The target is a GAF domain-containing protein from Pseudomonadota.

Target sequence: MAKSSPLFDSLQADIDALARQLGVSSILIMRSLPQHMQVEASGGRHEDTYPIGAQGQKSSLAHNGRALYCERVVDSGQPLYVKDSRLEAEWAGNEDEVEFGLSNYLGYPVRDADGEVFGTVCALHESARQYSAEEQAALEALRHKVEALLARSPQ

Starting minibinder: MKKLEEFYKMSKERQEKAKKLLREFYKKMGLKPGTINFGAMRLLMKEGFTADQVYDAILKVKEEEKKK

Modelled complex:
Amino acid sequence: MAKSSPLFDSLQADIDALARQLGVSSILIMRSLPQHMQVEASGGRHEDTYPIGAQGQKSSLAHNGRALYCERVVDSGQPLYVKDSRLEAEWAGNEDEVEFGLSNYLGYPVRDADGEVFGTVCALHESARQYSAEEQAALEALRHKVEALLARSPQ
Amino acid sequence: MKKLEEFYKMSKERQEKAKKLLREFYKKMGLKPGTINFGAMRLLMKEGFTADQVYDAILKVKEEEKKK
């Protein structure tokens, strides 16, 4: 019964279209909870990799885990761009790579009306790739739409 | 809001299946039983459990491990 808030239902078509346009495995909206990251919206060929409502424990509480990609974005408040996790000491062998084969990540923080980081908007892919400035701007445009929705529903 | 409500709403057979899958997953992945992990969530949700059911089942496993 319990699923993610329908707040982002109006963006589902945008999410699906962006995943197709970029040719990436998944486009996600993630919510940051005190100890977990939660999937709020998902699109793409492998959207079932991160089913809506699924949670993952943050690294401060996980055994043997590195930080989640999206967790890093939340903690830093800055974008994260990992072109190939296997070539970066910090990311090589991380659980997303090992568990799901996801070696490529581009994510942006999403802020609520109070200016706090709500979560992330991101693209995930199964092989190394680069994103053009146009592609990065398209993902950030989705980020802005998410922030606009959050501003209209402050809680 | 009720403690483990979604877990106990399942049949006894489903309750045991969820815990078994979780313990096998934790052992396979070298994770502490009771860890909230996307892989565990995905695994059980593909078996037809809802996210809330999986979350509560994980907490149940965590509870059982504390009693050891």
């Amino acid at each position: 019964m319990a699923k993610s808030s329908p707040l982002f239902d109006s963006l589902q078509a945008d999410i699906d279209a962006l995943a197709r346009q970029l040719g990436v495995s998944s486009i996600l909206i993630m919510r940051s909870l005190p100890q977990h990251m939660q999937v709020e919206a998902s699109g793409g060929r492998h959207e079932d990799t991160y089913p809506i409502g699924a949670q993952g424990q943050k690294s401060s509480l996980a055994h043997n885990g590195r930080a989640l990609y999206c967790e890093r974005v939340v903690d830093s408040g800055q974008p994260l761009y990992v072109k190939d996790s296997r070539l970066e000491a910090e990311w090589a062998g991380n659980e997303d790579e090992v568990e799901f084969g996801l070696s490529n990540y581009l994510g942006y923080p999403v802020r609520d009306a109070d200016g706090e980081v709500f979560g992330t908007v991101c693209a995930l892919h199964e092989s190394a790739r680069q994103y053009s400035a146009e592609e990065q701007a398209a993902l950030e445009a989705l980020r802005h739409k998410v922030e606009a929705l959050l501003a209209r529903s402050p809680q | 809001m009720k403690k483990l409500e979604e877990f106990y709403k399942m049949s006894k057979e489903r309750q045991e299946k969820a815990k078994k899958l979780l313990r096998e997953f934790y052992k396979k992945m070298g994770l502490k039983p009771g860890t909230i992990n996307f892989g565990a969530m995905r695994l059980l949700m593909k078996e037809g459990f809802t996210a809330d059911q999986v979350y509560d089942a994980i907490l149940k496993v965590k509870e059982e491990e504390k009693k050891k």

All structures and binding effects described here are computed predictions, not measurements.

## Candidate 1: K32P + F38W

The binder's Lys32 sits in a loop with no lasting target contact. Its Phe38, on helix 3, nestles among the target's Met30, Met37, Val39, Tyr50, Ala54, Gln55, Gly56, Leu68 and Phe100. Does K32P + F38W retain, exceed or fall short of the starting design's binding?

Prediction: It falls short, with no reliable bound structure. Tryptophan may overfill the pocket, or proline may distort the loop.

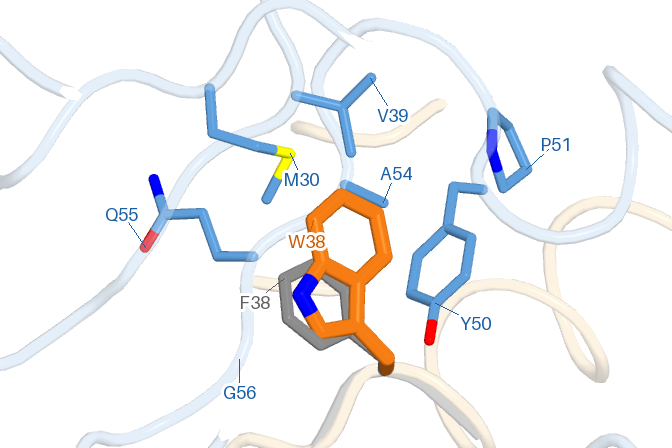
F38W overlaid on the earlier pose near target Met30, Val39 and Tyr50, with the old side chain gray, the new one orange and target residues blue. The close-ups each come from a single predicted structure, whose polar contacts are dashed; some don't hold up in repeat predictions, and the text doesn't count them.

## Candidate 2: I36M + N37S

In the binder's loop, Ile36 rests against target His36 and Gln55 and pairs backbones with Gln57, while Asn37 hydrogen-bonds to target Glu99. Does binding rise after I36M + N37S?

Prediction: No, it falls, and the binder's placement becomes uncertain. Losing isoleucine's branching could loosen the backbone pairing, or serine could be too short to reach Glu99.

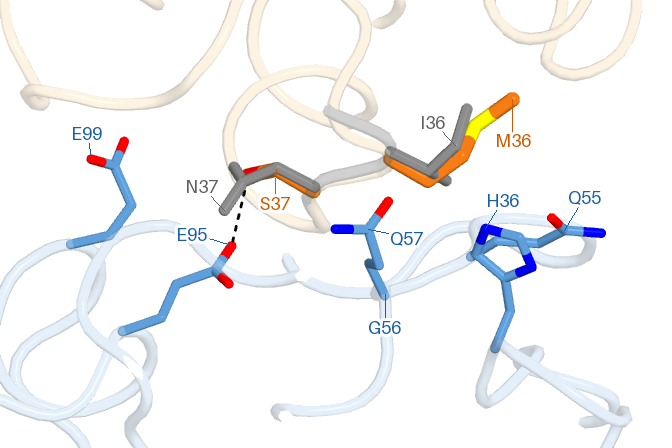
I36M + N37S beside target His36, Gln55, Gln57 and Glu99.

## Candidate 3: I36Q + G39H

Binder Ile36 changes again, along with Gly39 on helix 3, whose backbone hydrogen-bonds to target Glu99. Would you say I36Q + G39H pushes affinity up or down?

Prediction: Down, without a dependable pose. Either polar glutamine packs poorly, perhaps, or histidine crowds a spot that held no side chain.

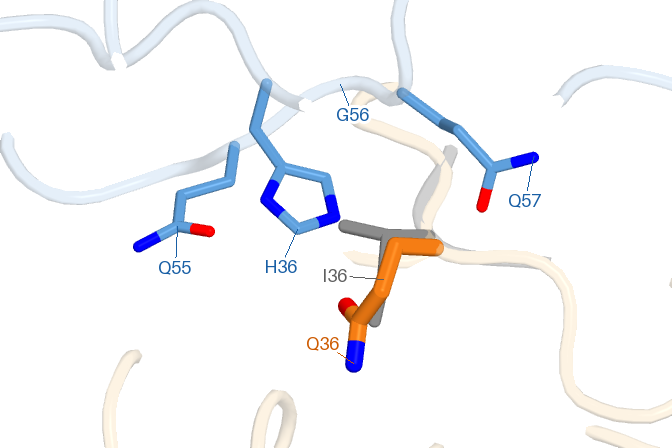
I36Q overlaid on the earlier pose near target His36, Gln55 and Gln57.

## Candidate 4: D52M

Asp52, on binder helix 4, hydrogen-bonds to the backbone of target Ala2. What verdict would you give D52M?

Prediction: Unfavourable; binding goes down and no clear pose emerges. Methionine is a poor substitute as a hydrogen-bond acceptor, which may contribute. The starting design remains the running best.

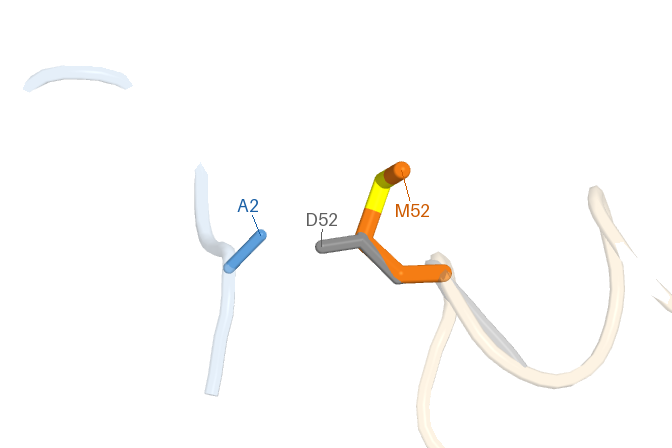
D52M overlaid on the earlier pose near target Ala2.

## Candidate 5: R42Y

Arg42, on binder helix 3, lies against target Thr49 and Phe100. Could R42Y weaken the interaction?

Prediction: Unlikely; it should strengthen it. Tyr42 keeps both contacts and adds target Asp48, while binder Met41 now reaches target Gln55. A rigid ring probably covers this patch better than a flexible, charged chain. This becomes the running best.

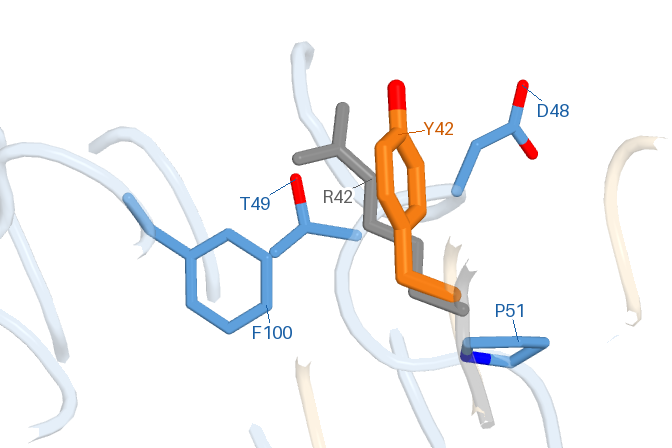
R42Y beside target Asp48, Thr49 and Phe100.

## Candidate 6: F38N

Binder Phe38 fills the largely hydrophobic pocket lined by target Met30, Met37, Tyr50, Leu68 and Phe100. Does F38N retain, exceed or fall short of the binding of the running best?

Prediction: It falls far short, and no convincing complex forms. Small, polar asparagine presumably leaves the pocket underfilled, suggesting that the ring is an anchor.

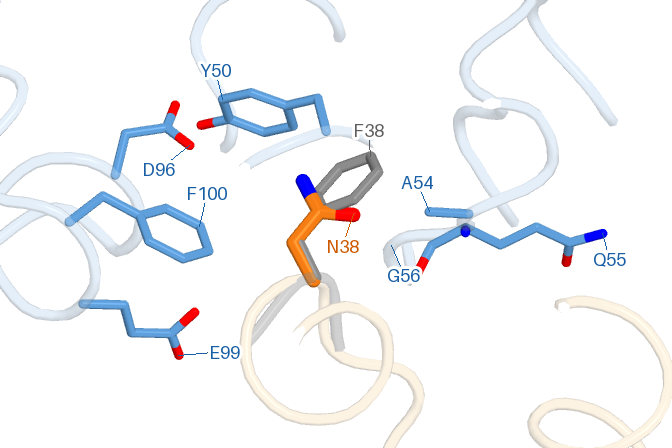
F38N overlaid on the earlier pose near target Tyr50, Ala54 and Phe100.

## Candidate 7: F38Y + Y55A

Besides the pocket residue Phe38, this candidate changes Tyr55 on binder helix 4, which leans on target His36 and Gln55. Does binding rise after F38Y + Y55A?

Prediction: No, it falls sharply, leaving the pose unresolved. Burying a hydroxyl at 38 could be costly, as could removing the ring at 55; the two cannot be separated here.

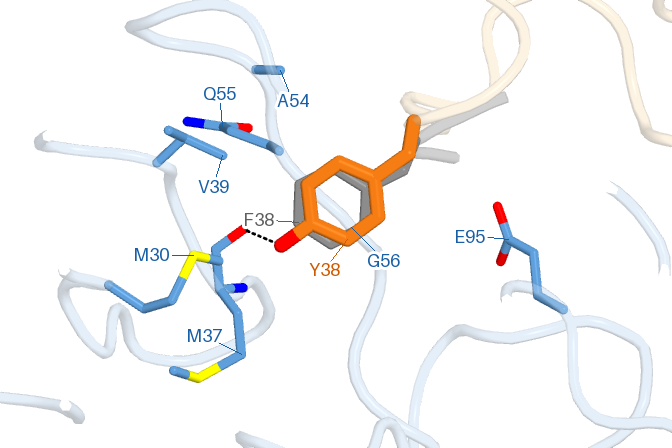
F38Y beside target Met30, Met37 and Val39.

## Candidate 8: F25A + M29T

On binder helix 2, Phe25 grazes target Glu99 and Met29 packs against it. Does F25A + M29T push affinity up or down?

Prediction: Down. Thr29 still touches Glu99, but Ala25 has no steady partner. Binder Asn37 and Gly39 lose their hydrogen bonds to Glu99, though Phe38's backbone gains one to target Glu95. The smaller side chains may support this edge of the interface less well.

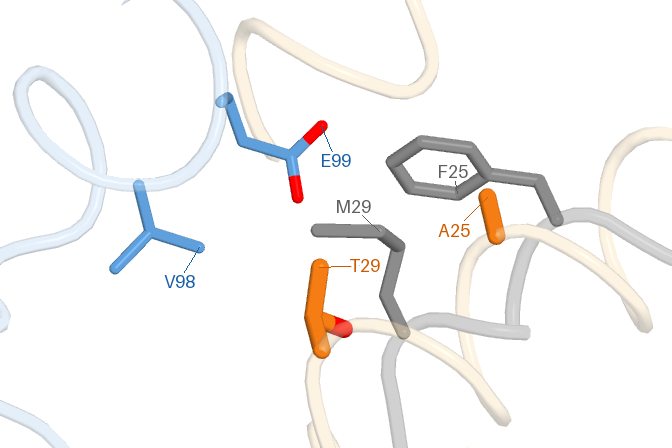
F25A + M29T beside target Val98 and Glu99.

## Candidate 9: F25Y + L31K

Binder Phe25 and the loop residue Leu31 each only brush target Glu99. What is your verdict on F25Y + L31K?

Prediction: Very favourable; binding goes up substantially. Tyr25 packs against Glu99 and hydrogen-bonds to it, while Lys31 forms salt bridges with target Glu95 and Glu99. Binder Ile36 gains a backbone hydrogen bond to target Gln57 and Phe38 touches target Val39, although Gly39 loses its bond to Glu99. A hydroxyl and a positive charge likely suit this acidic patch better than hydrocarbon does. Both mutations join the running best.

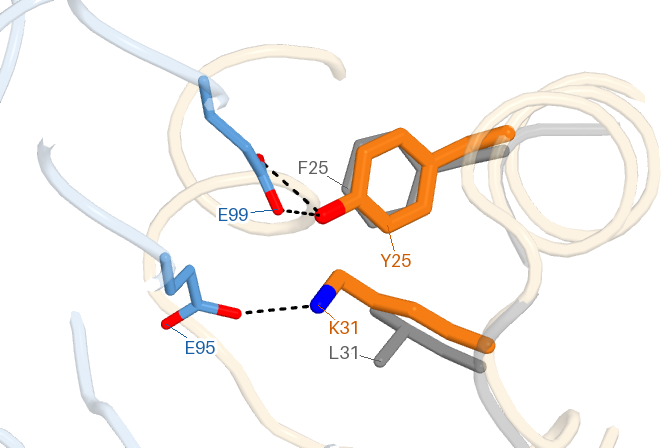
F25Y + L31K beside target Glu95 and Glu99.

## Candidate 10: K31N

Binder Lys31 bridges target Glu95 and Glu99. Could K31N weaken the interaction?

Prediction: Yes, it likely weakens it greatly. Short, neutral Asn31 loses the salt bridges and hardly reaches Glu99. Since leucine also made little contact, lysine's charge and reach appear to matter.

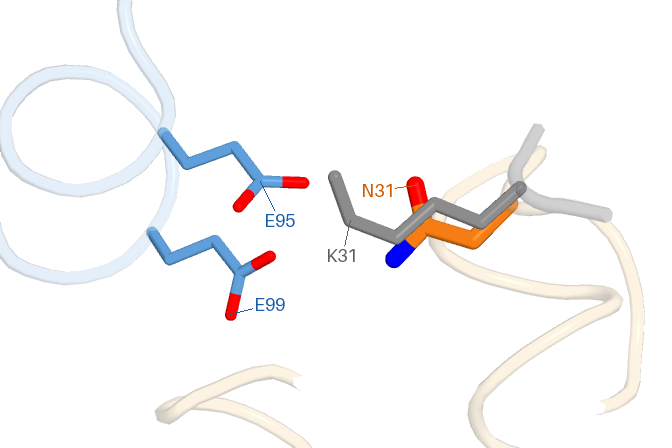
K31N beside target Glu95 and Glu99.

## Candidate 11: M41F

Met41, on binder helix 3, lies over target Ala54 and Gln55. Does M41F retain, exceed or fall short of the binding of the running best?

Prediction: It exceeds it. Phe41 covers the same residues, and binder Phe38 gains a backbone-to-backbone hydrogen bond with Gln55, though binder Met45 loses touch with Ala54. A flat ring may seat the helix more snugly on this strand. M41F is carried forward.

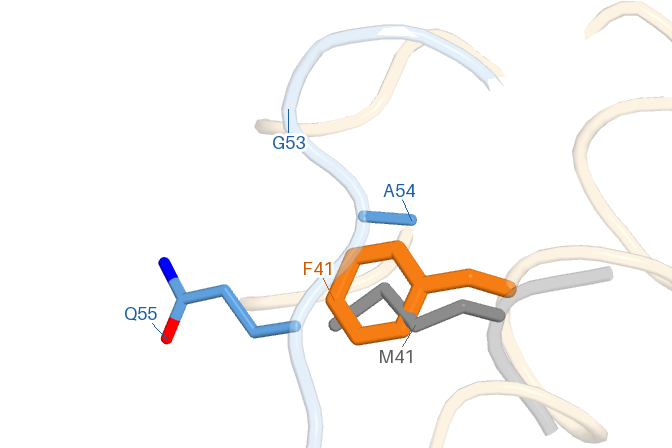
M41F beside target Gly53, Ala54 and Gln55.

## Candidate 12: F41N

The binder's new Phe41 rests on target Ala54 and Gln55. Does binding rise after F41N?

Prediction: No, it falls steeply. Asn41 touches Ala54 and hydrogen-bonds to Gln55's backbone, but binder Phe38 loses its own backbone bond there. The polar contact apparently cannot replace the nonpolar cover of methionine or phenylalanine.

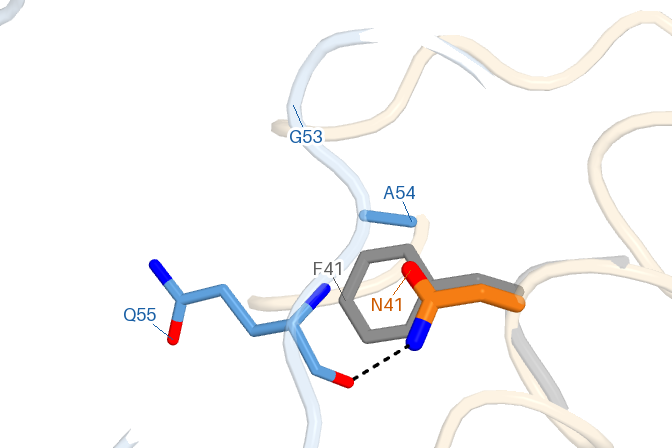
F41N beside target Gly53, Ala54 and Gln55.

## Candidate 13: M29Y + I36V

Binder Met29 contacts target Glu99. Binder Ile36 packs against target His36, Gln55 and Gly56 and bonds through its backbone to Gln57. Which way does M29Y + I36V push affinity?

Prediction: Up. Tyr29 spans target Val98 as well as Glu99, while Val36 gives up only the Gly56 contact. The ring may add useful surface while valine preserves the branched shape, but neither can be credited alone. Both enter the running best.

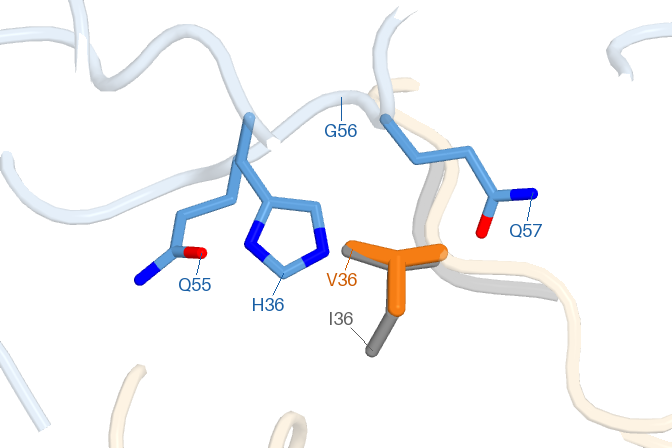
I36V beside target His36, Gln55, Gly56 and Gln57.

## Candidate 14: Y25R

Binder Tyr25 packs against target Glu99 and hydrogen-bonds to it. What verdict would you give Y25R?

Prediction: Neutral; binding is about flat. Arg25 forms a salt bridge with Glu99, and binder Asn37 switches its hydrogen bond from target Glu95 to Glu99. One way of engaging the glutamate seems to substitute for the other. The running best keeps Tyr25.

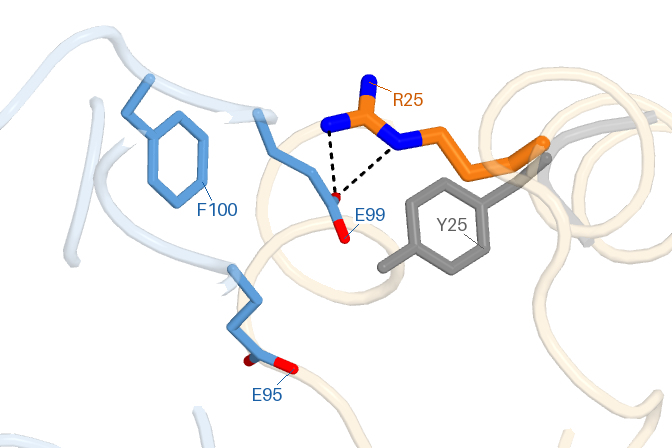
Y25R beside target Glu95, Glu99 and Phe100.

## Candidate 15: Y29D

Binder Tyr29 lies across target Val98 and Glu99. Could Y29D weaken the interaction?

Prediction: Yes, it likely does. Asp29 gives up that packing and puts a negative charge near Glu99, and binder Asn37 loses its bond to target Glu95. Repulsion and lost surface probably both contribute.

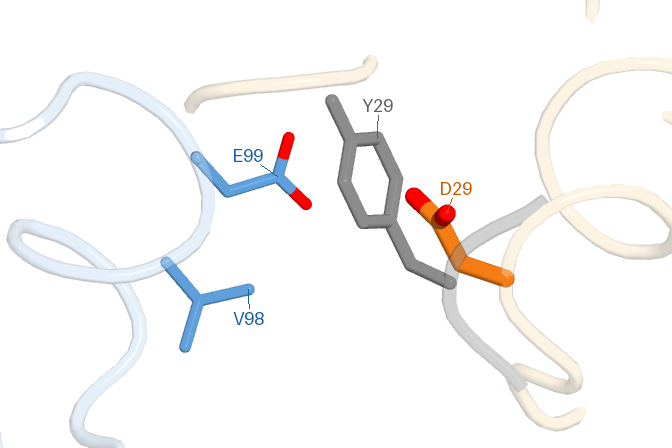
Y29D beside target Val98 and Glu99.

## Candidate 16: M45K

Met45, on binder helix 3, touches target Pro51. Does M45K retain, exceed or fall short of the binding of the running best?

Prediction: It falls short. Lys45 still touches Pro51, so the contacts do not explain the drop. Possibly a charged group is less comfortable beside the nonpolar proline ring.

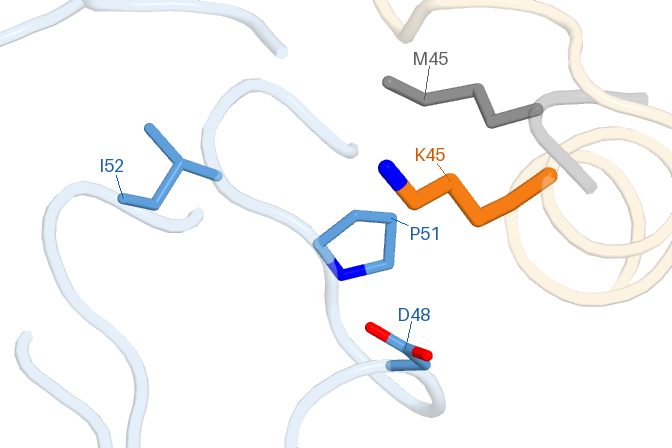
M45K beside target Asp48, Pro51 and Ile52.

## Candidate 17: Y42G + A51G

Binder Tyr42 covers target Asp48, Thr49 and Phe100, and Ala51 on helix 4 meets target Gly53. Does binding rise after Y42G + A51G?

Prediction: No, it falls a long way. Gly42 only skims target Asp48, Thr49 and Pro51, and Gly51 makes no lasting contact. Lost packing is a likely cause, and glycine may also destabilise either helix.

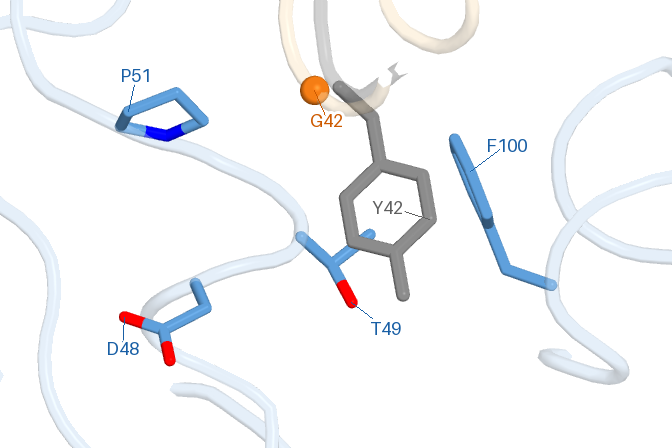
Y42G beside target Asp48, Thr49, Pro51 and Phe100.

## What the predictions favor

The overall best is candidate 13, carrying F25Y + M29Y + L31K + I36V + M41F + R42Y. It has a confidently modelled interface and is predicted to bind far better than the starting design.

Final sequence: MKKLEEFYKMSKERQEKAKKLLREYYKKYGKKPGTVNFGAFYLLMKEGFTADQVYDAILKVKEEEKKK

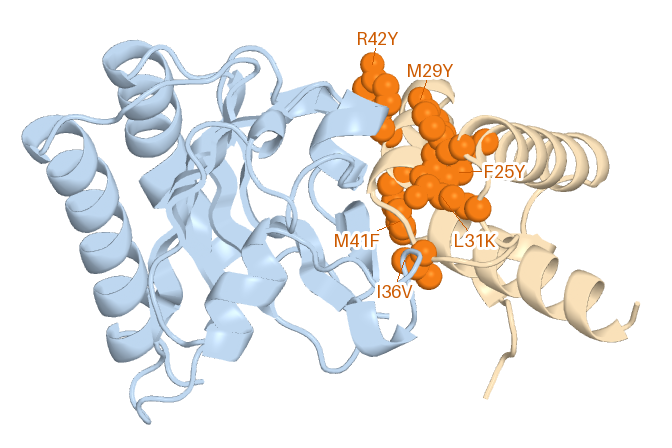
The final complex, with the target pale blue, the binder pale orange and the side chains that differ from the start as orange spheres.

At the centre, the predictions favor phenylalanine at binder position 38, filling the pocket around target Met30, Met37, Tyr50, Leu68 and Phe100. Asparagine is strongly disfavored there, and tryptophan and tyrosine fare poorly too, though each is tried only alongside another mutation. Nearby, they favor rings: Phe41 over target Ala54 and Gln55, and Tyr42 over target Asp48, Thr49 and Phe100.

At the target's acidic Glu95 and Glu99, they favor a long, positive side chain at binder position 31, and tyrosine or arginine about equally at 25. Position 29 suits an uncharged residue that packs, with tyrosine in the best design. In the binder's loop, branched valine or isoleucine at 36 accompanies backbone pairing with target Gln57, and Asn37 bonds to a target glutamate.

Binder Met45, Ala51, Asp52 and Tyr55 look worth keeping, though the evidence for Ala51 and Tyr55 comes only from paired mutations. The predictions argue against small polar residues at 38 and 41, a short neutral one at 31, negative charge at 29, lysine at 45, and stripping 42 and 51 together down to glycine.